Mutating an antibody Fv against a STAS domain protein

The target was a STAS domain-containing protein from Pseudomonadota.

Target sequence: MSIPGLHLTQIGSGDFLLEPSRSLNICDQDQLIERIATRLQQARASRLYYDLAEQAIIDPVYYAWLNALARTTGAINVRMVCVHMQPTAAFALAQFTHEIPAFETALDISGWQRTEQ

Starting Fv, with each chain numbered sequentially: VH: QVQLQQSGPELVKPGVSVKISCKASGYTFTRYIIYWVKQRPGQGLEWIGWIYARMGLTKYNEKFKGKATLTADTSSSTASMQLSSLTSEDSAVYFCARGSLGGMAYWGQGTSVTVSS VL: DIVLTQSPASLAVSLGQRATISCRASESIYDSYQTYLNWYQQKPGQPPKLLIYRASSLQSGIPARFSGSGSRTDFTLTINPVEADDVATYYCQQITYDSVTFGSGTKLEIK

Predicted complex (target, then binder):
Amino acid sequence: MSIPGLHLTQIGSGDFLLEPSRSLNICDQDQLIERIATRLQQARASRLYYDLAEQAIIDPVYYAWLNALARTTGAINVRMVCVHMQPTAAFALAQFTHEIPAFETALDISGWQRTEQ
Amino acid sequence: QVQLQQSGPELVKPGVSVKISCKASGYTFTRYIIYWVKQRPGQGLEWIGWIYARMGLTKYNEKFKGKATLTADTSSSTASMQLSSLTSEDSAVYFCARGSLGGMAYWGQGTSVTVSS
Amino acid sequence: DIVLTQSPASLAVSLGQRATISCRASESIYDSYQTYLNWYQQKPGQPPKLLIYRASSLQSGIPARFSGSGSRTDFTLTINPVEADDVATYYCQQITYDSVTFGSGTKLEIK
């Protein structure tokens, strides 16, 4: 089942990859988060990788979206890890310095698994 | 409280290398960009580069590529800059600074490097 | 690279008066979370001290008599009223992902 504006793919036992598209509409956050969380619960997910490969800029609205999603996935015992961050997005993220993000970051999927232990 | 403690003054001969350290405390070292800045006596401020340890990213001013090498040791919360092949043009005070909200809000005390024959 | 042109190079102002320092950017600077315009104060023998970030935001602990304004290519630091403790050199700065540049500095003196 597809969710508009993204692909949600199982990539391992309990591991999911979310690939947002340019058409992803984060204005209806509650409904979008509910759909994602439902798919993750049905699949008994433990980790959600959020792909930032196409996100060159993280502004405050997008940062709030990432945190809202991560708080919900955390509440259902799914660890959210943002991966493939472009250098420009990483630079922007470093500027949000007075908040601790609810999501984790890693260079790629295998690097995250090693660094969390 | 955020502090950046730099290594002490260096008096060196031309042609050698020097390594300046910047030990961070009072915050999560890997979350923030460390900038390096040069100031020659009686002169203005010149950006050398920055390092973002969380993402393993560095960026250099083209003028300092081949001159400066930036590293970070996350276990000791220490950023370092190596200056190679020193000449009298490298005699300056060198600062490290931590980024915050788009500015350089916290500065080390400066490290004086004097290159004399 | 963005070149920042500060004017004047030096400025003498009477105590209690207004000081105005200009910074002109060679390219338009937008408040885009990738591009920032900042102001610093530096006294001899000390590191620079951040006064204003993102063109107009006052850094914590800085007196309200310092203010920043402007947009795109033209930016201004205002000190009103000038006090004796304000004798220093002032720098504007831009930060982008690609580069960081500083203005050449403005020395403020009391006349």

All structures and binding outcomes here came from scoring predicted complexes, and none was measured.

The first candidate carried heavy M55F, heavy S100G and light Y33W. Heavy M55 had rested on target M85 and A90, heavy S100 had grazed target T97, and light Y33 had lain against target D59 and P60. The candidate was predicted to bind more tightly and became the template. Heavy F55 added target L93 and T105, while heavy G100 made only faint contacts and light W33 kept the same partners. The phenyl ring probably covered the largely nonpolar patch more fully, although its contribution was not isolated.

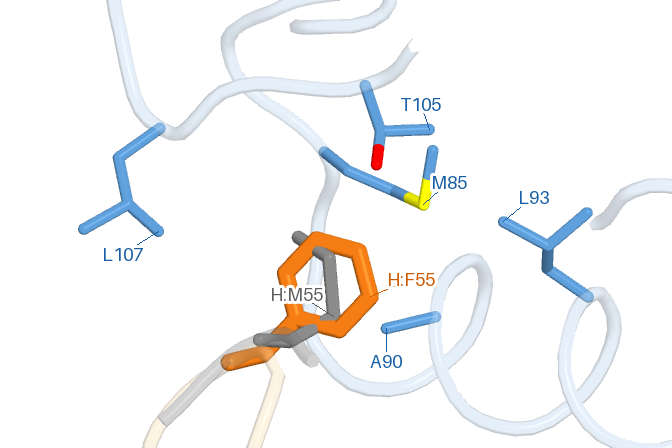
Heavy M55F, with the old side chain gray, the new one orange, and target M85, A90, L93, T105 and L107 blue. Each close-up shows one of several predicted models, with close polar atoms joined by dashes; only those that persist from model to model count as bonds in the text.

The second candidate combined heavy R31L, heavy Y52E and light Y97F. The arginine had brushed the target around I100, the heavy tyrosine had covered target A90 and A94, and the light tyrosine had met target P87, T88 and F91. By the score, it was far inferior to the template. Light F97 kept its contacts, but heavy E52 found no steady partner and the Fv shifted, losing contacts with target Q95. A charge facing two alanines was a likely cause.

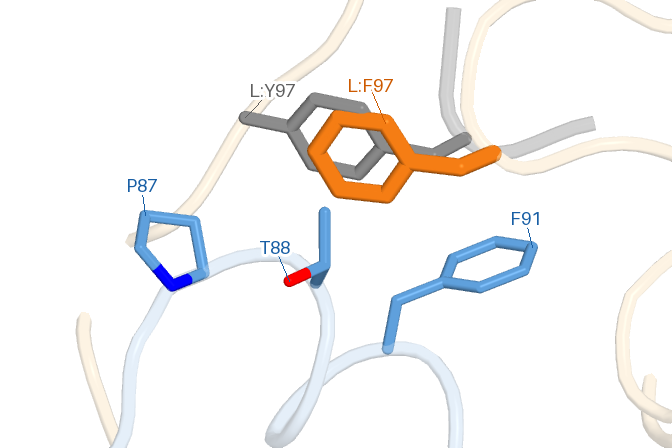
Light Y97F beside target P87, T88 and F91.

Next came heavy F55I, light Q34F and light Y97E. The phenylalanine had covered the patch around target M85, the glutamine had hydrogen-bonded to the backbone of target T88, and the tyrosine had touched target P87, T88 and F91. Predicted binding was much weaker. No reliable complex emerged, so the loss of two contacting rings was only a possible explanation.

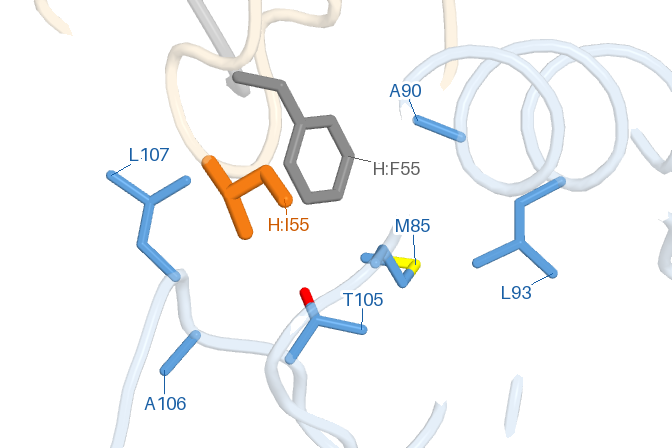
Heavy F55I among target M85, A90, L93 and T105.

Heavy Y32L, light W33M and light I95F changed residues that had, respectively, touched target T97, lain on target D59 and P60, and grazed target F91. This candidate was inferior by the score. Heavy L32 and light F95 gained packing, but light M33 lost target D59, and heavy G102 lost its backbone hydrogen bond to target Q95. The added nonpolar contact apparently did not offset such losses.

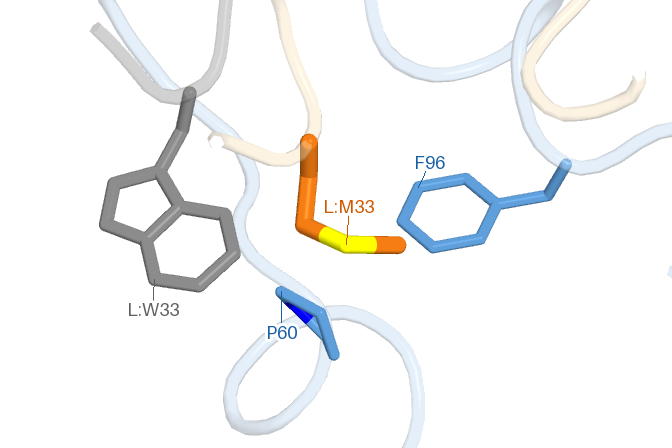
Light W33M near target P60 and F96, with the old binder laid onto the new pose.

The fifth candidate contained heavy G100K, heavy L101M and light I95V. The glycine had skimmed target A94, Q95 and T97, and the isoleucine target F91. The leucine had leaned on target H98 and shared a backbone hydrogen bond with target Q95. The Fv was predicted to bind far more weakly. Heavy M101 kept the packing but not the bond, perhaps because lysine in place of the adjacent glycine altered the loop's shape.

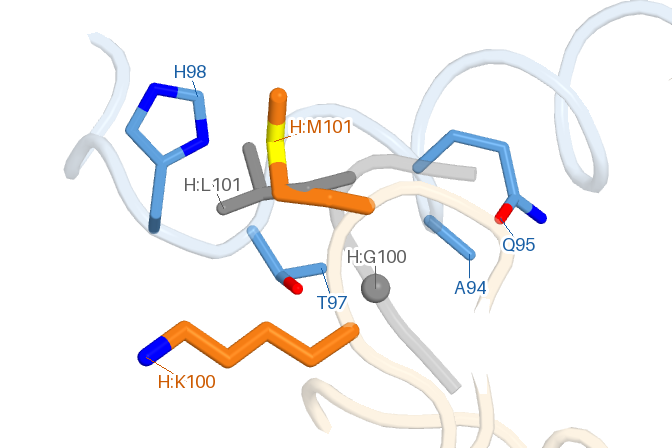
Heavy L101M and G100K beside target A94, Q95, T97 and H98.

Heavy F55Y, light I95N and light Y97R put more polar groups where the template met target M85, A90 and L93 through its heavy chain and target P87, T88 and F91 through its light chain. The result was far inferior by the score. The Fv could not be placed with confidence, possibly because burying polar groups on this mostly nonpolar surface was costly.

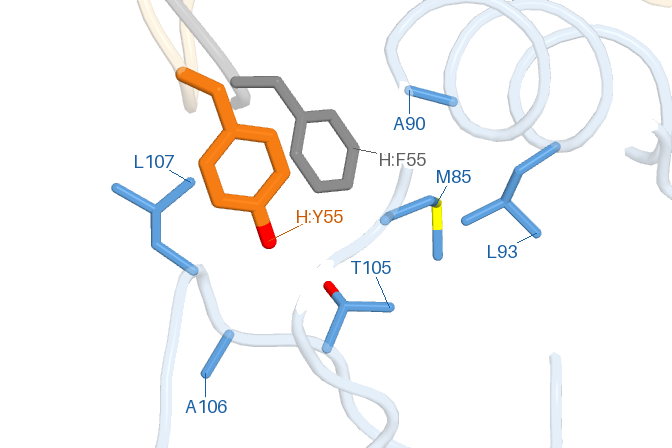
Heavy F55Y laid onto the template's pose, near target M85, A90, L93 and T105.

Heavy Y52H was tested alone, replacing the ring that lay across target A90 and A94. Predicted binding weakened. Histidine held target A90 but lost A94, and new contacts elsewhere did not compensate. The larger tyrosine seemed better suited to spanning the two small methyl side chains.

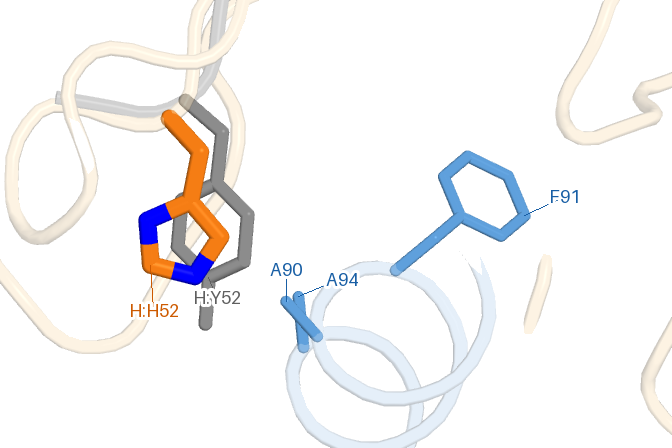
Heavy Y52H with target A90, F91 and A94.

The eighth candidate brought together heavy I33M, heavy L101Y and light I95M. Heavy I33 had sat against target F91 and A94, heavy L101 had engaged target Q95 and H98, and light I95 had just reached target F91. The score rated it far inferior. Without a dependable model of the complex, the contacts offered no explanation.

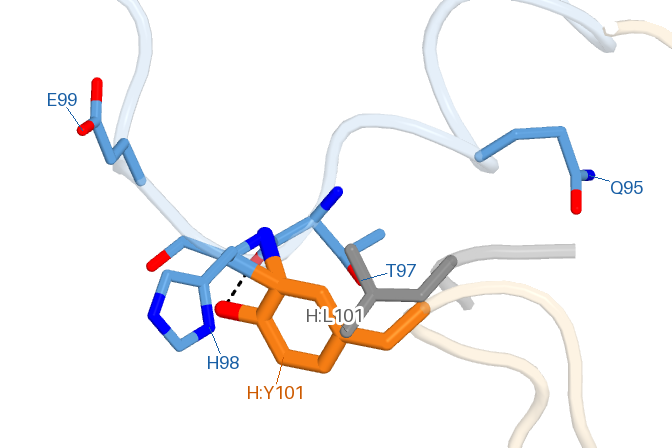
Heavy L101Y near target Q95, T97, H98 and E99.

Heavy Y35P, heavy L57F and light I95K followed. The tyrosine had lightly touched target F91 and Q95, the leucine had rested on target P87, and the isoleucine had brushed target F91. This Fv was expected to bind much more weakly, and its placement was uncertain. Proline may have disturbed the antibody's strand, or lysine may have been poorly tolerated beside a nonpolar ring.

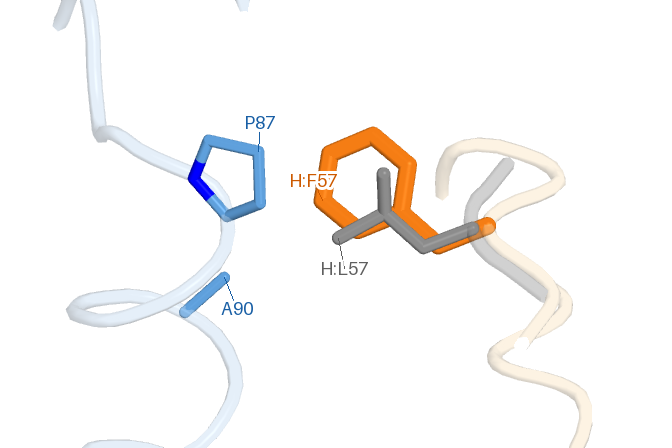
Heavy L57F laid onto the template's pose, beside target P87 and A90.

The tenth candidate paired heavy Y32A with two reversions, heavy G100S and light W33Y. The tyrosine and, faintly, the glycine had touched target T97, while the tryptophan had met target D59 and P60. It proved inferior by the score. Heavy S100 gained a hydrogen bond to target T97 and light Y33 added target F96, but heavy A32 scarcely reached the target. These mixed changes pointed to no single cause.

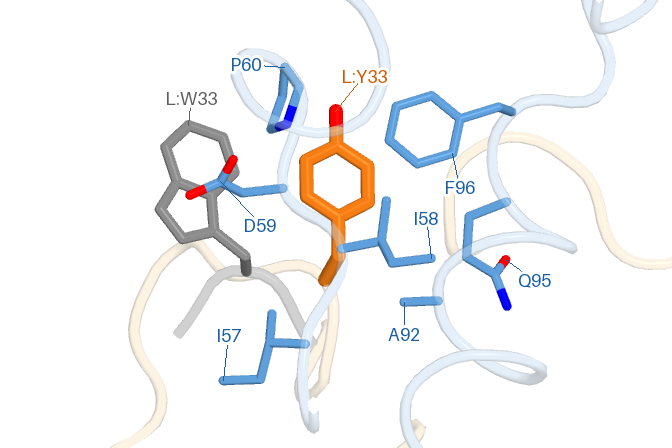
Light W33Y with target D59, P60, Q95 and F96.

Heavy I33Y, light W33D and light Y36F altered, in turn, the partners of target F91 and A94, of target D59 and P60, and of target Q95. Predicted binding fell sharply, and no trustworthy arrangement was found. The aspartate might have repelled target D59, and the tyrosine might have crowded target F91.

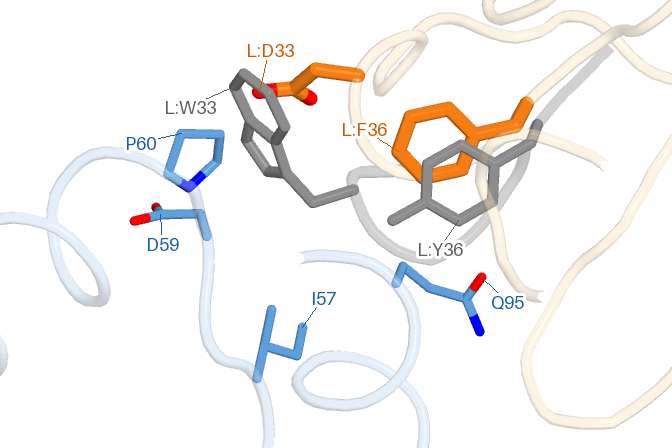
Light W33D and Y36F laid onto the template's pose, near target I57, D59, P60 and Q95.

The twelfth candidate carried heavy I33S, Y52G and G100R. All three original residues had bordered target A94, with the isoleucine also on target F91 and the tyrosine on target A90. It was far inferior by the score and gave no convincing complex. Removing two large side chains plausibly stripped away packing against the target helix.

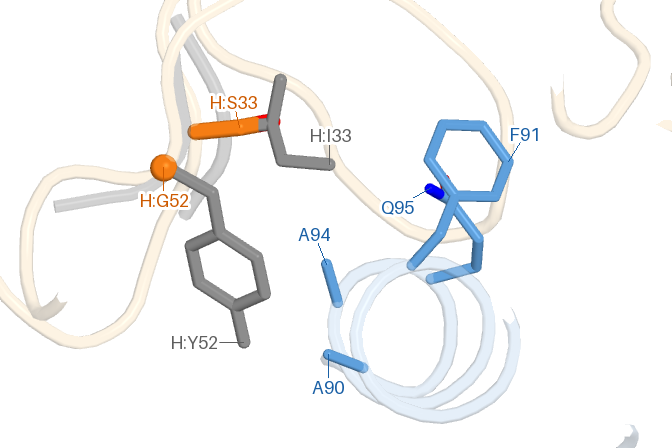
Heavy I33S and Y52G laid onto the template's pose, with target A90, F91, A94 and Q95.

Heavy R54E, light Q34G and light T96S came next. The arginine had hydrogen-bonded to target T105 and the glutamine to the backbone of target T88, while the threonine had grazed target F91. Tighter binding was predicted, and this candidate became the template. Heavy E54 kept the bond, light G34 had no steady contact, and light S96 remained peripheral. Target Q95 traded its contacts with heavy G102 and light Y36 for packing and a hydrogen bond with heavy Y35, and heavy F55 reached target L107. The benefit may therefore have come indirectly, from a resettled interface.

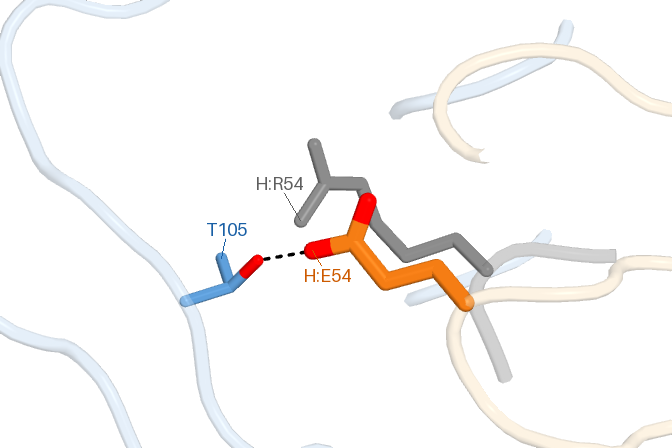
Heavy R54E beside target T105.

The new template received heavy W50Y, heavy G103N and light R54S. The tryptophan had pressed against target F91, the glycine backbone had hydrogen-bonded to target Q95, and the arginine had bonded to target H98. The candidate was inferior by the score. Heavy Y50 still met target F91, but light I95 no longer packed there, and neither heavy N103 nor light S54 held a steady contact. The lost hydrogen bonds probably contributed.

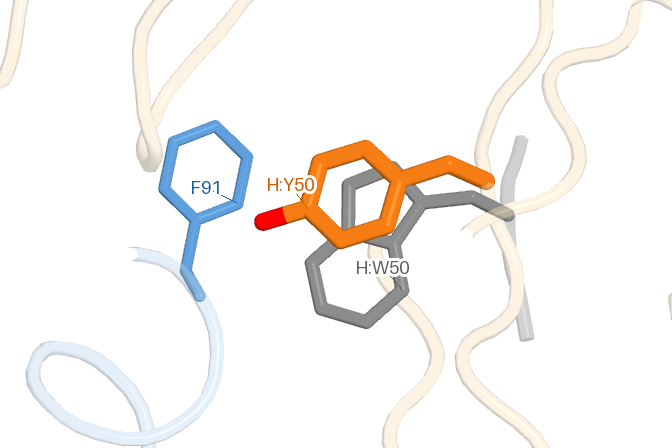
Heavy W50Y beside target F91.

Light Y36M alone changed a residue that by then lay against target F96. The candidate was superior by the score and became the template. Methionine kept that contact, while light W33 lost its packing against target I58. The contacts did not explain the gain, though a flexible nonpolar chain may have fitted the target ring more easily.

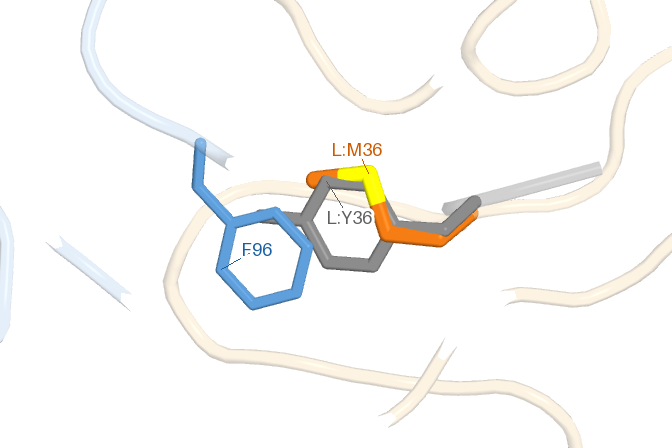
Light Y36M beside target F96.

The sixteenth candidate combined heavy Y32H, light D31S and light W33Y. The tyrosine had skimmed target A94, and the aspartate had touched target F96. The tryptophan had hydrogen-bonded to the backbone of target I58 and lain among target D59, P60, Y63, F96 and T97. Weaker binding was predicted. Heavy H32 reached target T97, but light S31 lost contact, light Y33 moved toward target F91 and A92, and target Q95 lost its bonds to heavy Y35 and G100. That rearrangement likely outweighed the new contacts.

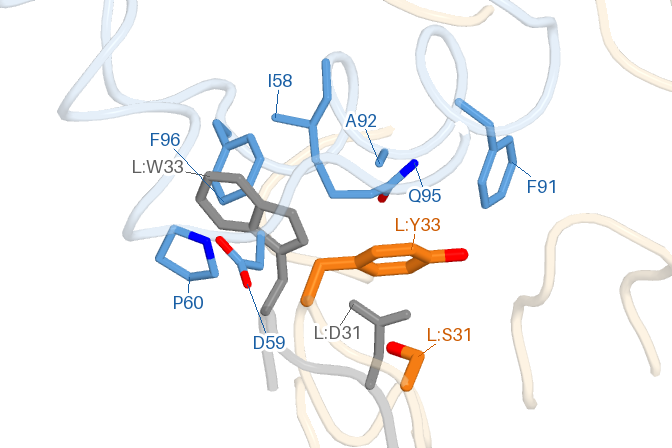
Light W33Y and D31S with target I58, P60, F91, Q95 and F96.

Heavy F55M, heavy G100S and light W33Y reversed the first candidate's mutations. The phenylalanine had covered target M85, A90, T105 and L107, the glycine backbone had bonded to target Q95, and the tryptophan had bridged the target regions around P60 and F96. The reversal was inferior by the score. Heavy M55 lost target M85 and T105, heavy S100 lost the bond, and light Y33 exchanged target Y63 for A92. These losses supported keeping the three mutations as a group.

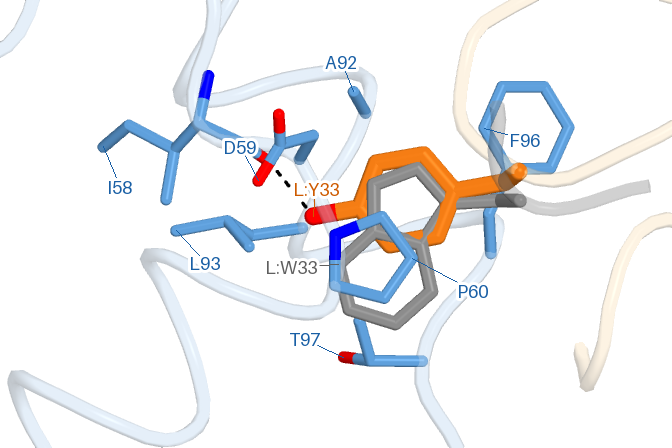
Light W33Y with target I58, D59, P60, A92, F96 and T97.

The fifteenth candidate was the best overall, with a confidently modelled interface, and was predicted to bind far more tightly than the starting Fv. It carried heavy R54E, M55F and S100G with light Y33W, Q34G, Y36M and T96S.

Final sequence: VH: QVQLQQSGPELVKPGVSVKISCKASGYTFTRYIIYWVKQRPGQGLEWIGWIYAEFGLTKYNEKFKGKATLTADTSSSTASMQLSSLTSEDSAVYFCARGGLGGMAYWGQGTSVTVSS VL: DIVLTQSPASLAVSLGQRATISCRASESIYDSWGTMLNWYQQKPGQPPKLLIYRASSLQSGIPARFSGSGSRTDFTLTINPVEADDVATYYCQQISYDSVTFGSGTKLEIK

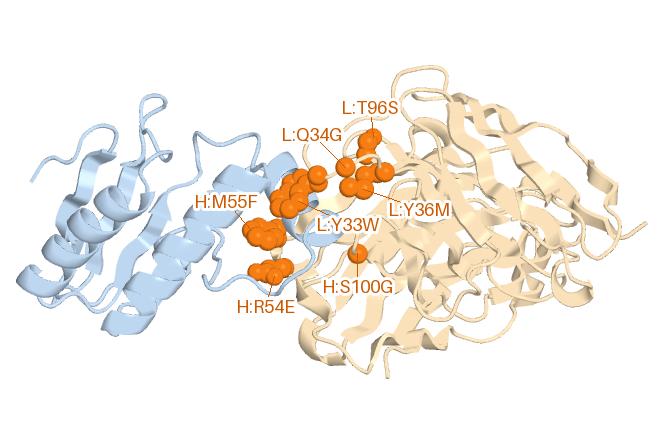
The final complex, with the target pale blue, the binder pale orange and side chains that differ from the start as orange spheres.

The predictions favored aromatic and aliphatic side chains along the target helix from P87 to A94, supplied by heavy I33, W50, Y52, F55 and L57 and light I95 and Y97. Around target F96 they favored a broad ring at light W33 and a flexible nonpolar chain at light M36. The preferred polar contacts centered on target Q95, held by heavy Y35 and the glycine-rich backbone of heavy G100 to G103, with further hydrogen bonds from heavy E54 to target T105 and light R54 to target H98.

The predictions disfavored combinations that put charges on the nonpolar helix face, removed its covering rings or replaced the loop glycines. Only the preferences for tyrosine over histidine at heavy 52 and methionine over tyrosine at light 36 rested on single mutations, and the rest were inferred from grouped mutations and modelled contacts.